# Designing a minibinder against a Pandoraea membrane protein

The target is a membrane protein from Pandoraea, possibly just one domain of it.

Target sequence: MEPECEKYVNPTPVAAATSAPVKRITLDASLLFGFNQFALSDLRPEGRAKLDSIAASLGDNVAHGERIKVAGYTDRIGSQAYNQQLSLHRAQTVRDYFASRGIDAHRIDAVGMGSANPVSSECPDGRSTAAVQCLAVDRRVTIETVPVVASQPH

Starting binder, 92 residues: DDDDFSSEPEREVARFLREDLEEFKEYKDEEDRELLLKYIIGEVAFYASPKISYRRLRRIVRKVFREKGVSKKVLRKALRRLRKMKRSLDEQ

In silico complex, binder last:
């Protein structure tokens, strides 16, 4: 693909192209960790396998200057401080795991979102087993690419 | 003086642990009680790190669990979970 002239004009010296699509992957926390678990040694084998696959797919994004955002989430059960810390530690563990697989850790932002942005609905009040099972979808880790605006290719 | 061993963080752990164990007693289902216990221990571990050493935290937990009549089997399980979590948090 090296025509005699570029087909498109844009304010940069490269051909006119849109930004690469943002990758967004959501993993159930239970795939990665057991209850209250967050340490690197706690990662379940199938969770590690899934993270290995994701890490392999992210290599090109990081090579093109993109950053990776890892966000941890909890359900609403427990204190705000507990949920914030658990979600942050889980996000940090995923970041550390990606680093162990060769992704530059300085390109990975880990954030704990606590119980923000719930996706469950119509779950029982309290903290019975039924409520916790209903809230399971809120317990998650998200991994997404963040385009670098100043160096974003078209 | 034993009161000198009880810093403000230690008093707070004892206070909310007592409150949470009253709720624990209200649950009839053993699965629900086990799940609530896991949440309680998680909150204790995250609040206490790094403010309270595991050894001091273990003493508080033992005292309050015995005071509230929690069985030795449940206490041992709770302390095992607490030790693992506290070690992981303190290594951060």
């Amino acid at each position: 693909m090296e025509p005699e002239c570029e087909k498109y004009v844009n304010p940069t010296p490269v051909a006119a192209a849109t930004s690469a699509p943002v990758k967004r992957i959501t993993l159930d926390a239970s795939l990665l960790f057991g209850f209250n678990q967050f340490a690197l040694s706690d990662l379940r084998p199938e969770g590690r396998a899934k993270l290995d696959s994701i890490a392999a797919s992210l290599g090109d994004n990081v090579a093109h200057g993109e950053r990776i955002k890892v966000a941890g989430y909890t359900d609403r059960i427990g204190s705000q401080a507990y949920n914030q810390q658990l979600s942050l530690h889980r996000a940090q563990t995923v970041r550390d795991y990606f680093a162990s697989r060769g992704i530059d850790a300085h390109r990975i932002d880990a954030v704990g979102m606590g119980s923000a942005n719930p996706v469950s609905s119509e779950c029982p009040d309290g903290r019975s087993t039924a409520a916790v099972q209903c809230l399971a979808v809120d317990r998650r880790v998200t991994i997404e690419t963040v385009p670098v605006v100043a160096s974003q290719p078209h | 003086d034993d009161d000198d061993f009880s810093s403000e963080p230690e008093r707070e752990v004892a206070r909310f642990l007592r409150e949470d164990l009253e709720e624990f007693k209200e649950y009839k289902d053993e699965e629900d009680r086990e799940l609530l216990l896991k949440y309680i221990i998680g909150e204790v571990a995250f609040y206490a790190s790094p403010k309270i050493s595991y050894r001091r935290l273990r003493r508080i937990v033992r005292k309050v669990f015995r005071e509230k009549g929690v069985s030795k089997k449940v206490l041992r399980k709770a302390l095992r979970r607490l030790r693992k979590m506290k070690r992981s948090l303190d290594e951060q």

The target's site combines loops around F35 to A39, D75 to S79 and R127 with helical surfaces bearing Y82, Q85, L86, H89, T129 and V132. Every structure and binding effect here is computed, not measured. Each trial edits the incumbent, the best design so far, and is judged against it.

## The surface around target F35

Trial 1 is Y27->W + L35->Q. Binder Y27 lies against target R127 and S128, and binder L35 against target F35, T129 and V132. With these edits, the binder is predicted to bind less tightly. Tryptophan keeps both partners, but glutamine retains only target V132. A polar amide probably suits this largely nonpolar patch poorly, although the tryptophan may also contribute.

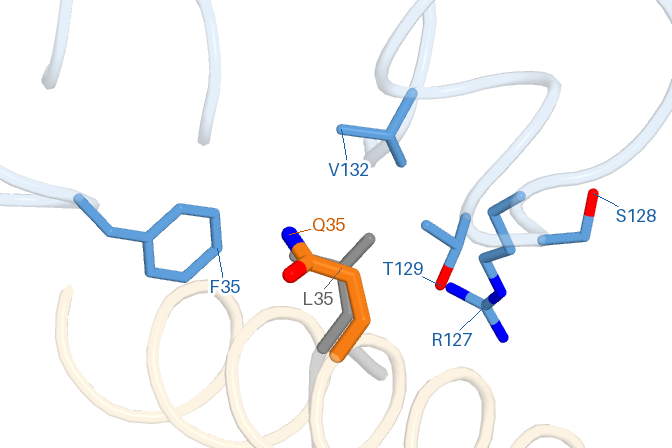
Binder L35->Q near target F35, T129 and V132, with the old side chain gray, the new one orange and target residues blue. Throughout, dashed lines are the polar contacts of just the one model drawn; only those that persist from model to model count as bonds in the text.

Trial 2 is E23->Q + K38->L. Binder E23 forms a salt bridge with target R127, while binder K38 touches target F35 and hydrogen-bonds through its backbone to target N36. The modelled interface is plausibly as stable as before. Glutamine hydrogen-bonds to the same arginine, and leucine preserves both lysine contacts, suggesting that neither charge is essential. The incumbent stays.

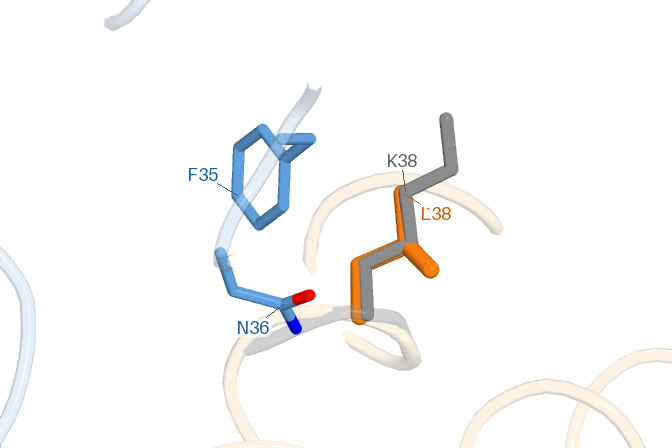
Binder K38->L beside target F35 and N36.

## The aromatic face and its neighboring loops

Trial 3 is Y47->Q + M85->I. Binder Y47 grazes target Q85, and binder M85 rests on target N36. In the predictions, this variant performs better and becomes the incumbent. Glutamine has no persistent target contact, and isoleucine still meets target N36. The contacts do not explain the gain, and neither edit can be credited alone.

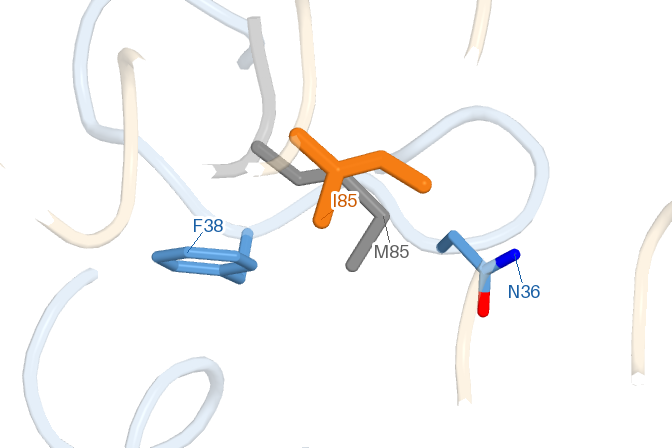
Binder M85->I near target N36 and F38.

Trial 4 is F46->I + L89->F. Binder F46 nestles among target F38, Y82, Q85 and L86, while binder L89 covers target F38 and H89. The change seems to hurt predicted binding badly. Isoleucine reaches target A81, Y82 and Q85, and the new phenylalanine meets target Q85 and H89. Both positions let go of target F38, so lost nonpolar packing is a likely cause.

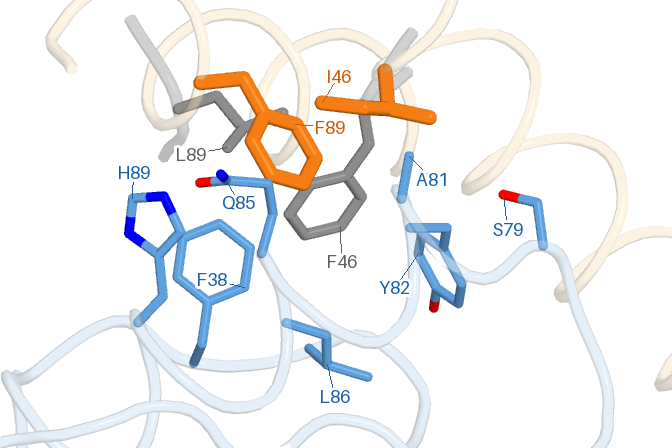
Binder F46->I + L89->F among target F38, Y82, Q85, L86 and H89.

Trial 5 is E43->Y + S88->M. Binder E43 hydrogen-bonds to the side chain and backbone of target S79 and leans on target Y82; binder S88 touches target F38. With these edits installed, the design is expected to prove a far inferior binder. Methionine keeps the serine's partner, and tyrosine lies against target S79 and Y82 without the hydrogen bonds. Bulk probably cannot replace a carboxylate's grip on this loop.

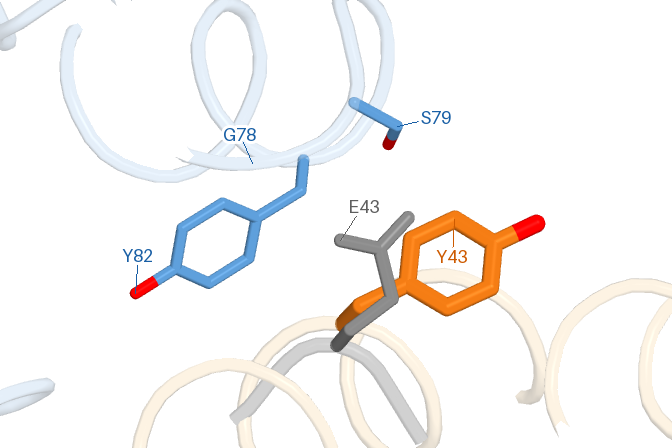
Binder E43->Y beside target G78, S79 and Y82.

Trial 6 is Y27->G + F46->I. In the incumbent, binder Y27 only brushes target R127 and S128, and binder F46 sits in its aromatic cluster. The variant is computed to bind much less tightly. Glycine makes no lasting contact, and isoleucine again misses target F38 and L86. The repetition points toward position 46, though glycine may also loosen the binder's loop.

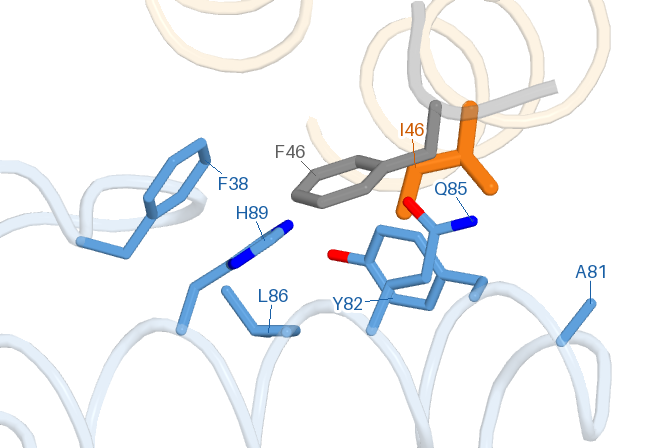
Binder F46->I facing target F38, Y82, Q85 and L86.

Trial 7 is Y39->D + E43->S + I85->Q + L89->V. Binder Y39 contacts target F35, I77 and V132 and hydrogen-bonds to target D75. Binder E43 holds target S79, binder I85 meets target N36, and binder L89 covers target F38 and H89. The predicted interface is plausibly far less stable. No reliable pose emerges, so new contacts are unknown. Removing a ring and placing an acid near target D75 could both be costly, but four edits share the result.

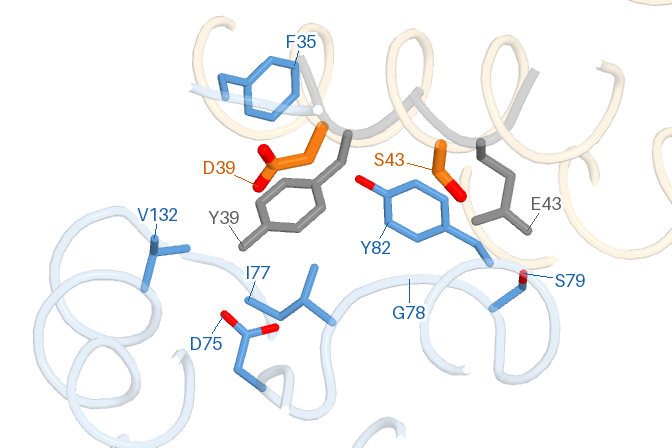
Binder Y39->D + E43->S with target F35, D75, I77, S79 and Y82.

## The target F35 loop and the rim

Trial 8 is L35->I + S49->Y + I85->F + S88->A. Binder L35 spans target F35, T129 and V132, while binder S49 has no regular partner. Binder I85 and S88 touch target N36 and F38, respectively. The variant performs far worse than the incumbent in the predictions. Tyrosine finds no partner, alanine keeps target F38, and phenylalanine adds it. Isoleucine loses target F35, and binder E43 loses its bond to the target S79 side chain. Shape may matter at position 35, since leucine and isoleucine are similarly hydrophobic, but the edit is not isolated.

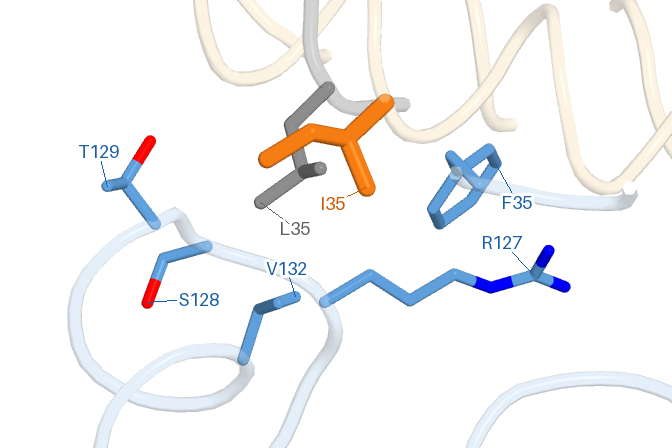
Binder L35->I near target F35, T129 and V132.

Trial 9 is R81->E + K84->R. Binder R81 has no consistent target contact, and binder K84 rests against target Q37. The change seems to help predicted binding, and both edits carry forward. Glutamate just reaches target F35, while arginine keeps target Q37 and adds a hydrogen bond to the backbone of target F35. That bond may explain the gain, as might helix stabilization by opposite charges a turn apart.

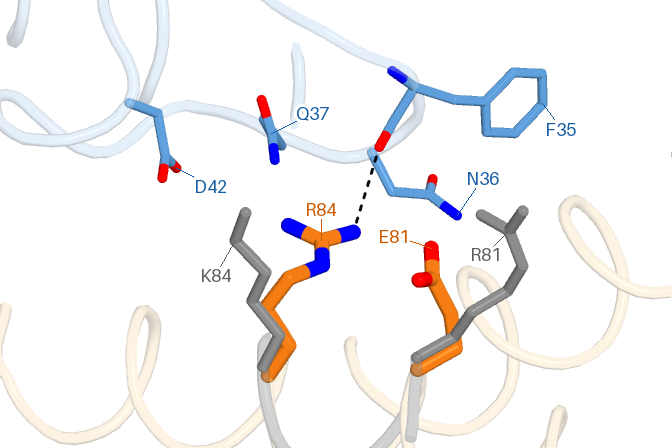
Binder K84->R + R81->E near target F35, N36, Q37 and D42.

## The target S79 loop and the central helix

Trial 10 is D20->W + E43->Y. Binder D20 pairs with the charge of target R127, and binder E43 hydrogen-bonds to target S79. With these edits, the design is expected to be a much poorer binder. Both rings lie against the old partners, but the salt bridge and hydrogen bonds disappear. The resemblance to trial 5 suggests that tyrosine is a poor fit at position 43.

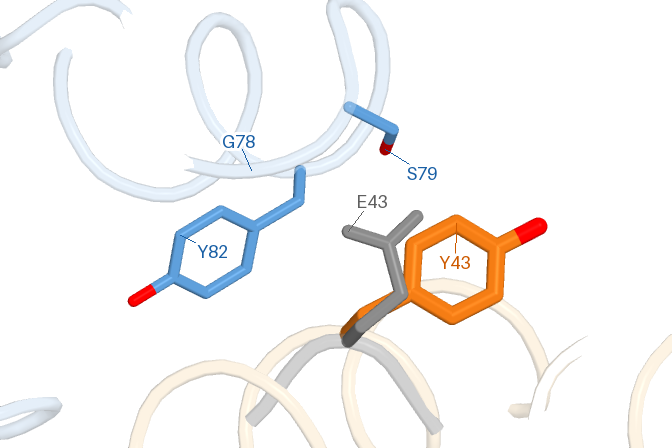
Binder E43->Y against target G78, S79 and Y82.

Trial 11 is E31->L + L35->S + G42->Q + E43->T. Binder E31 touches target T129, and binder G42 skims target N36 and Y82. Binder L35 and E43 occupy the nonpolar patch and the target S79 loop, respectively. The variant appears, by prediction, to bind far less tightly. Its placement is too uncertain to assign contacts. Shortening two interface side chains while enlarging a glycine near the target could plausibly spoil the fit.

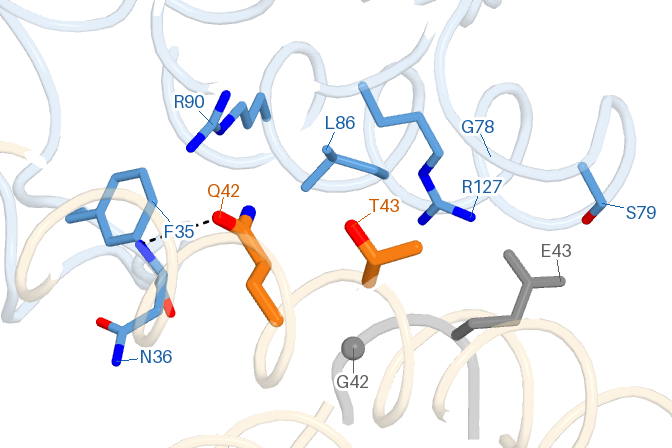
Binder E43->T + G42->Q with target N36, G78, S79 and L86.

Trial 12 is V13->A + F46->Q. Binder V13 makes no sustained target contact, whereas binder F46 meets target F38, Y82, Q85 and L86. The computed interface is plausibly much less stable. Alanine also stays clear of the target, and glutamine keeps only target Y82 and Q85. Glutamine and isoleucine lose the same partners, suggesting that the ring's breadth matters, though alanine could affect the binder's fold.

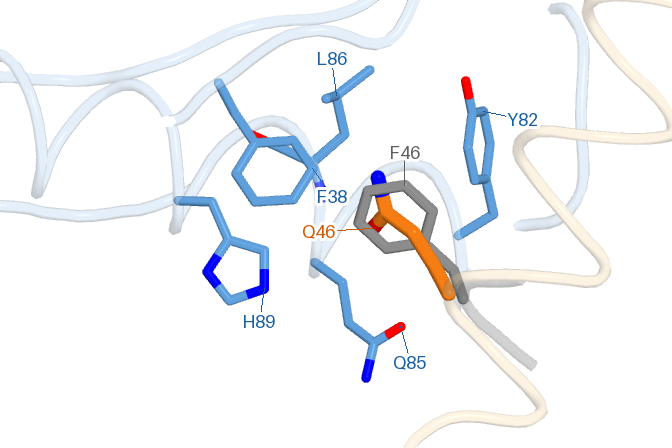
Binder F46->Q among target F38, Y82, Q85 and L86.

Trial 13 is F46->V + R84->W. Binder F46 fills the aromatic cluster, and binder R84 touches target Q37 and bonds to the backbone of target F35. This variant is predicted to perform far worse than the incumbent. No dependable complex is obtained. Valine is probably too short to span the cluster, and tryptophan may forfeit the arginine's bond.

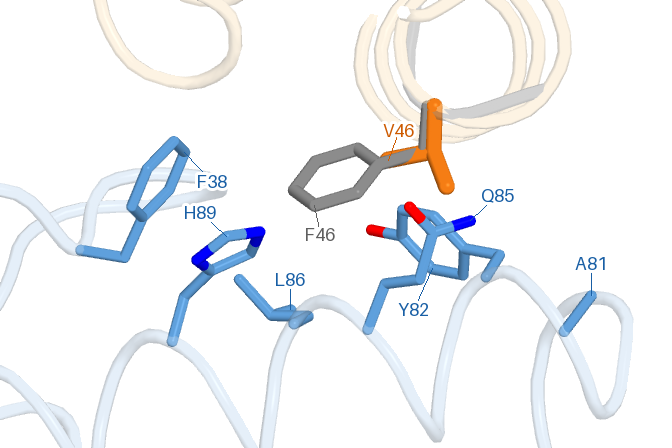
Binder F46->V, laid onto the earlier design's pose, near target F38, Y82 and L86.

## The outer loops and the binder's periphery

Trial 14 is Y27->W + L35->F + K38->W + E43->Y. Binder Y27 lightly touches target R127 and S128, binder L35 and K38 flank target F35, and binder E43 holds target S79. The change seems to hurt modelled binding severely. Both tryptophans retain their predecessors' partners, but phenylalanine loses target F35 and tyrosine again lacks the hydrogen bonds. Larger rings apparently do not compensate for those losses.

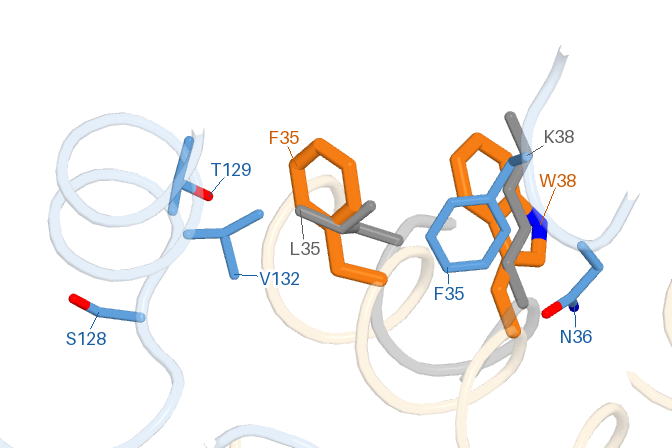
Binder L35->F + K38->W near target F35, N36, T129 and V132.

Trial 15 is S6->D + S7->T + F16->M + Q47->A. None of these binder residues has a steady partner on the target. With the edits installed, the design is predicted to prove a superior binder and becomes the incumbent. The replacements also stay off the target. Elsewhere, binder E23 and Y27 settle against target R127, and binder Y39 against target Y82, while the binder D20 salt bridge and the binder E43 bond to the target S79 side chain vanish. The effect may be indirect; the contacts give no clear explanation.

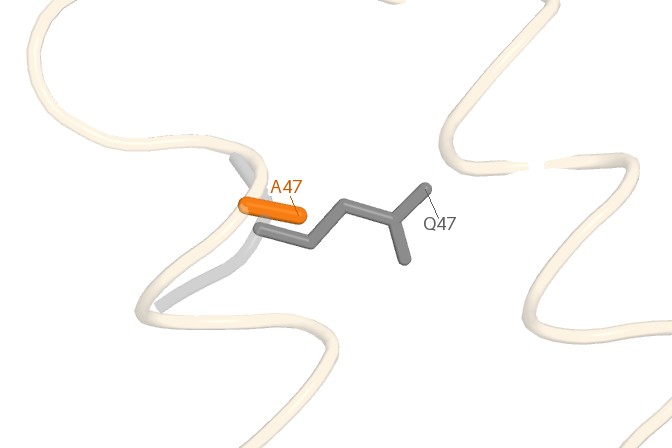
Binder Q47->A, with no target residue close enough to be drawn.

## What the target wants

The best design carries the edits of trials 3, 9 and 15, with alanine superseding glutamine at position 47. It is predicted to bind far better than the start, with a confidently modelled interface.

Final binder: DDDDFDTEPEREVARMLREDLEEFKEYKDEEDRELLLKYIIGEVAFAASPKISYRRLRRIVRKVFREKGVSKKVLRKALRELRRIKRSLDEQ

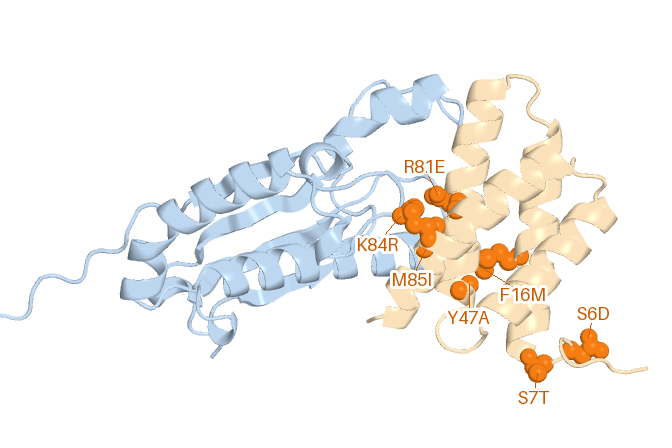
The final complex, with the target pale blue, the binder pale orange and side chains that differ from the start as orange spheres.

Although no edit is tested alone, the predictions favor a consistent core. Binder position 46 calls for a phenylalanine ring reaching target F38, Y82 and L86, with binder L89 alongside on target F38 and H89. Binder L35 fits target F35, T129 and V132, and binder Y39 combines nonpolar packing with a hydrogen bond to target D75. Binder E43 supplies an acceptor for the backbone of target S79.

At the rim, they favor binder R84 bonding to the backbone of target F35, together with binder E81 and I85 at target N36. Binder positions 23 and 38 appear more tolerant, and the binder D20 salt bridge seems dispensable. The predictions argue against smaller or polar residues at binder position 46, against the replacements tried for binder L35, and against trading binder E43 for a ring or a short side chain.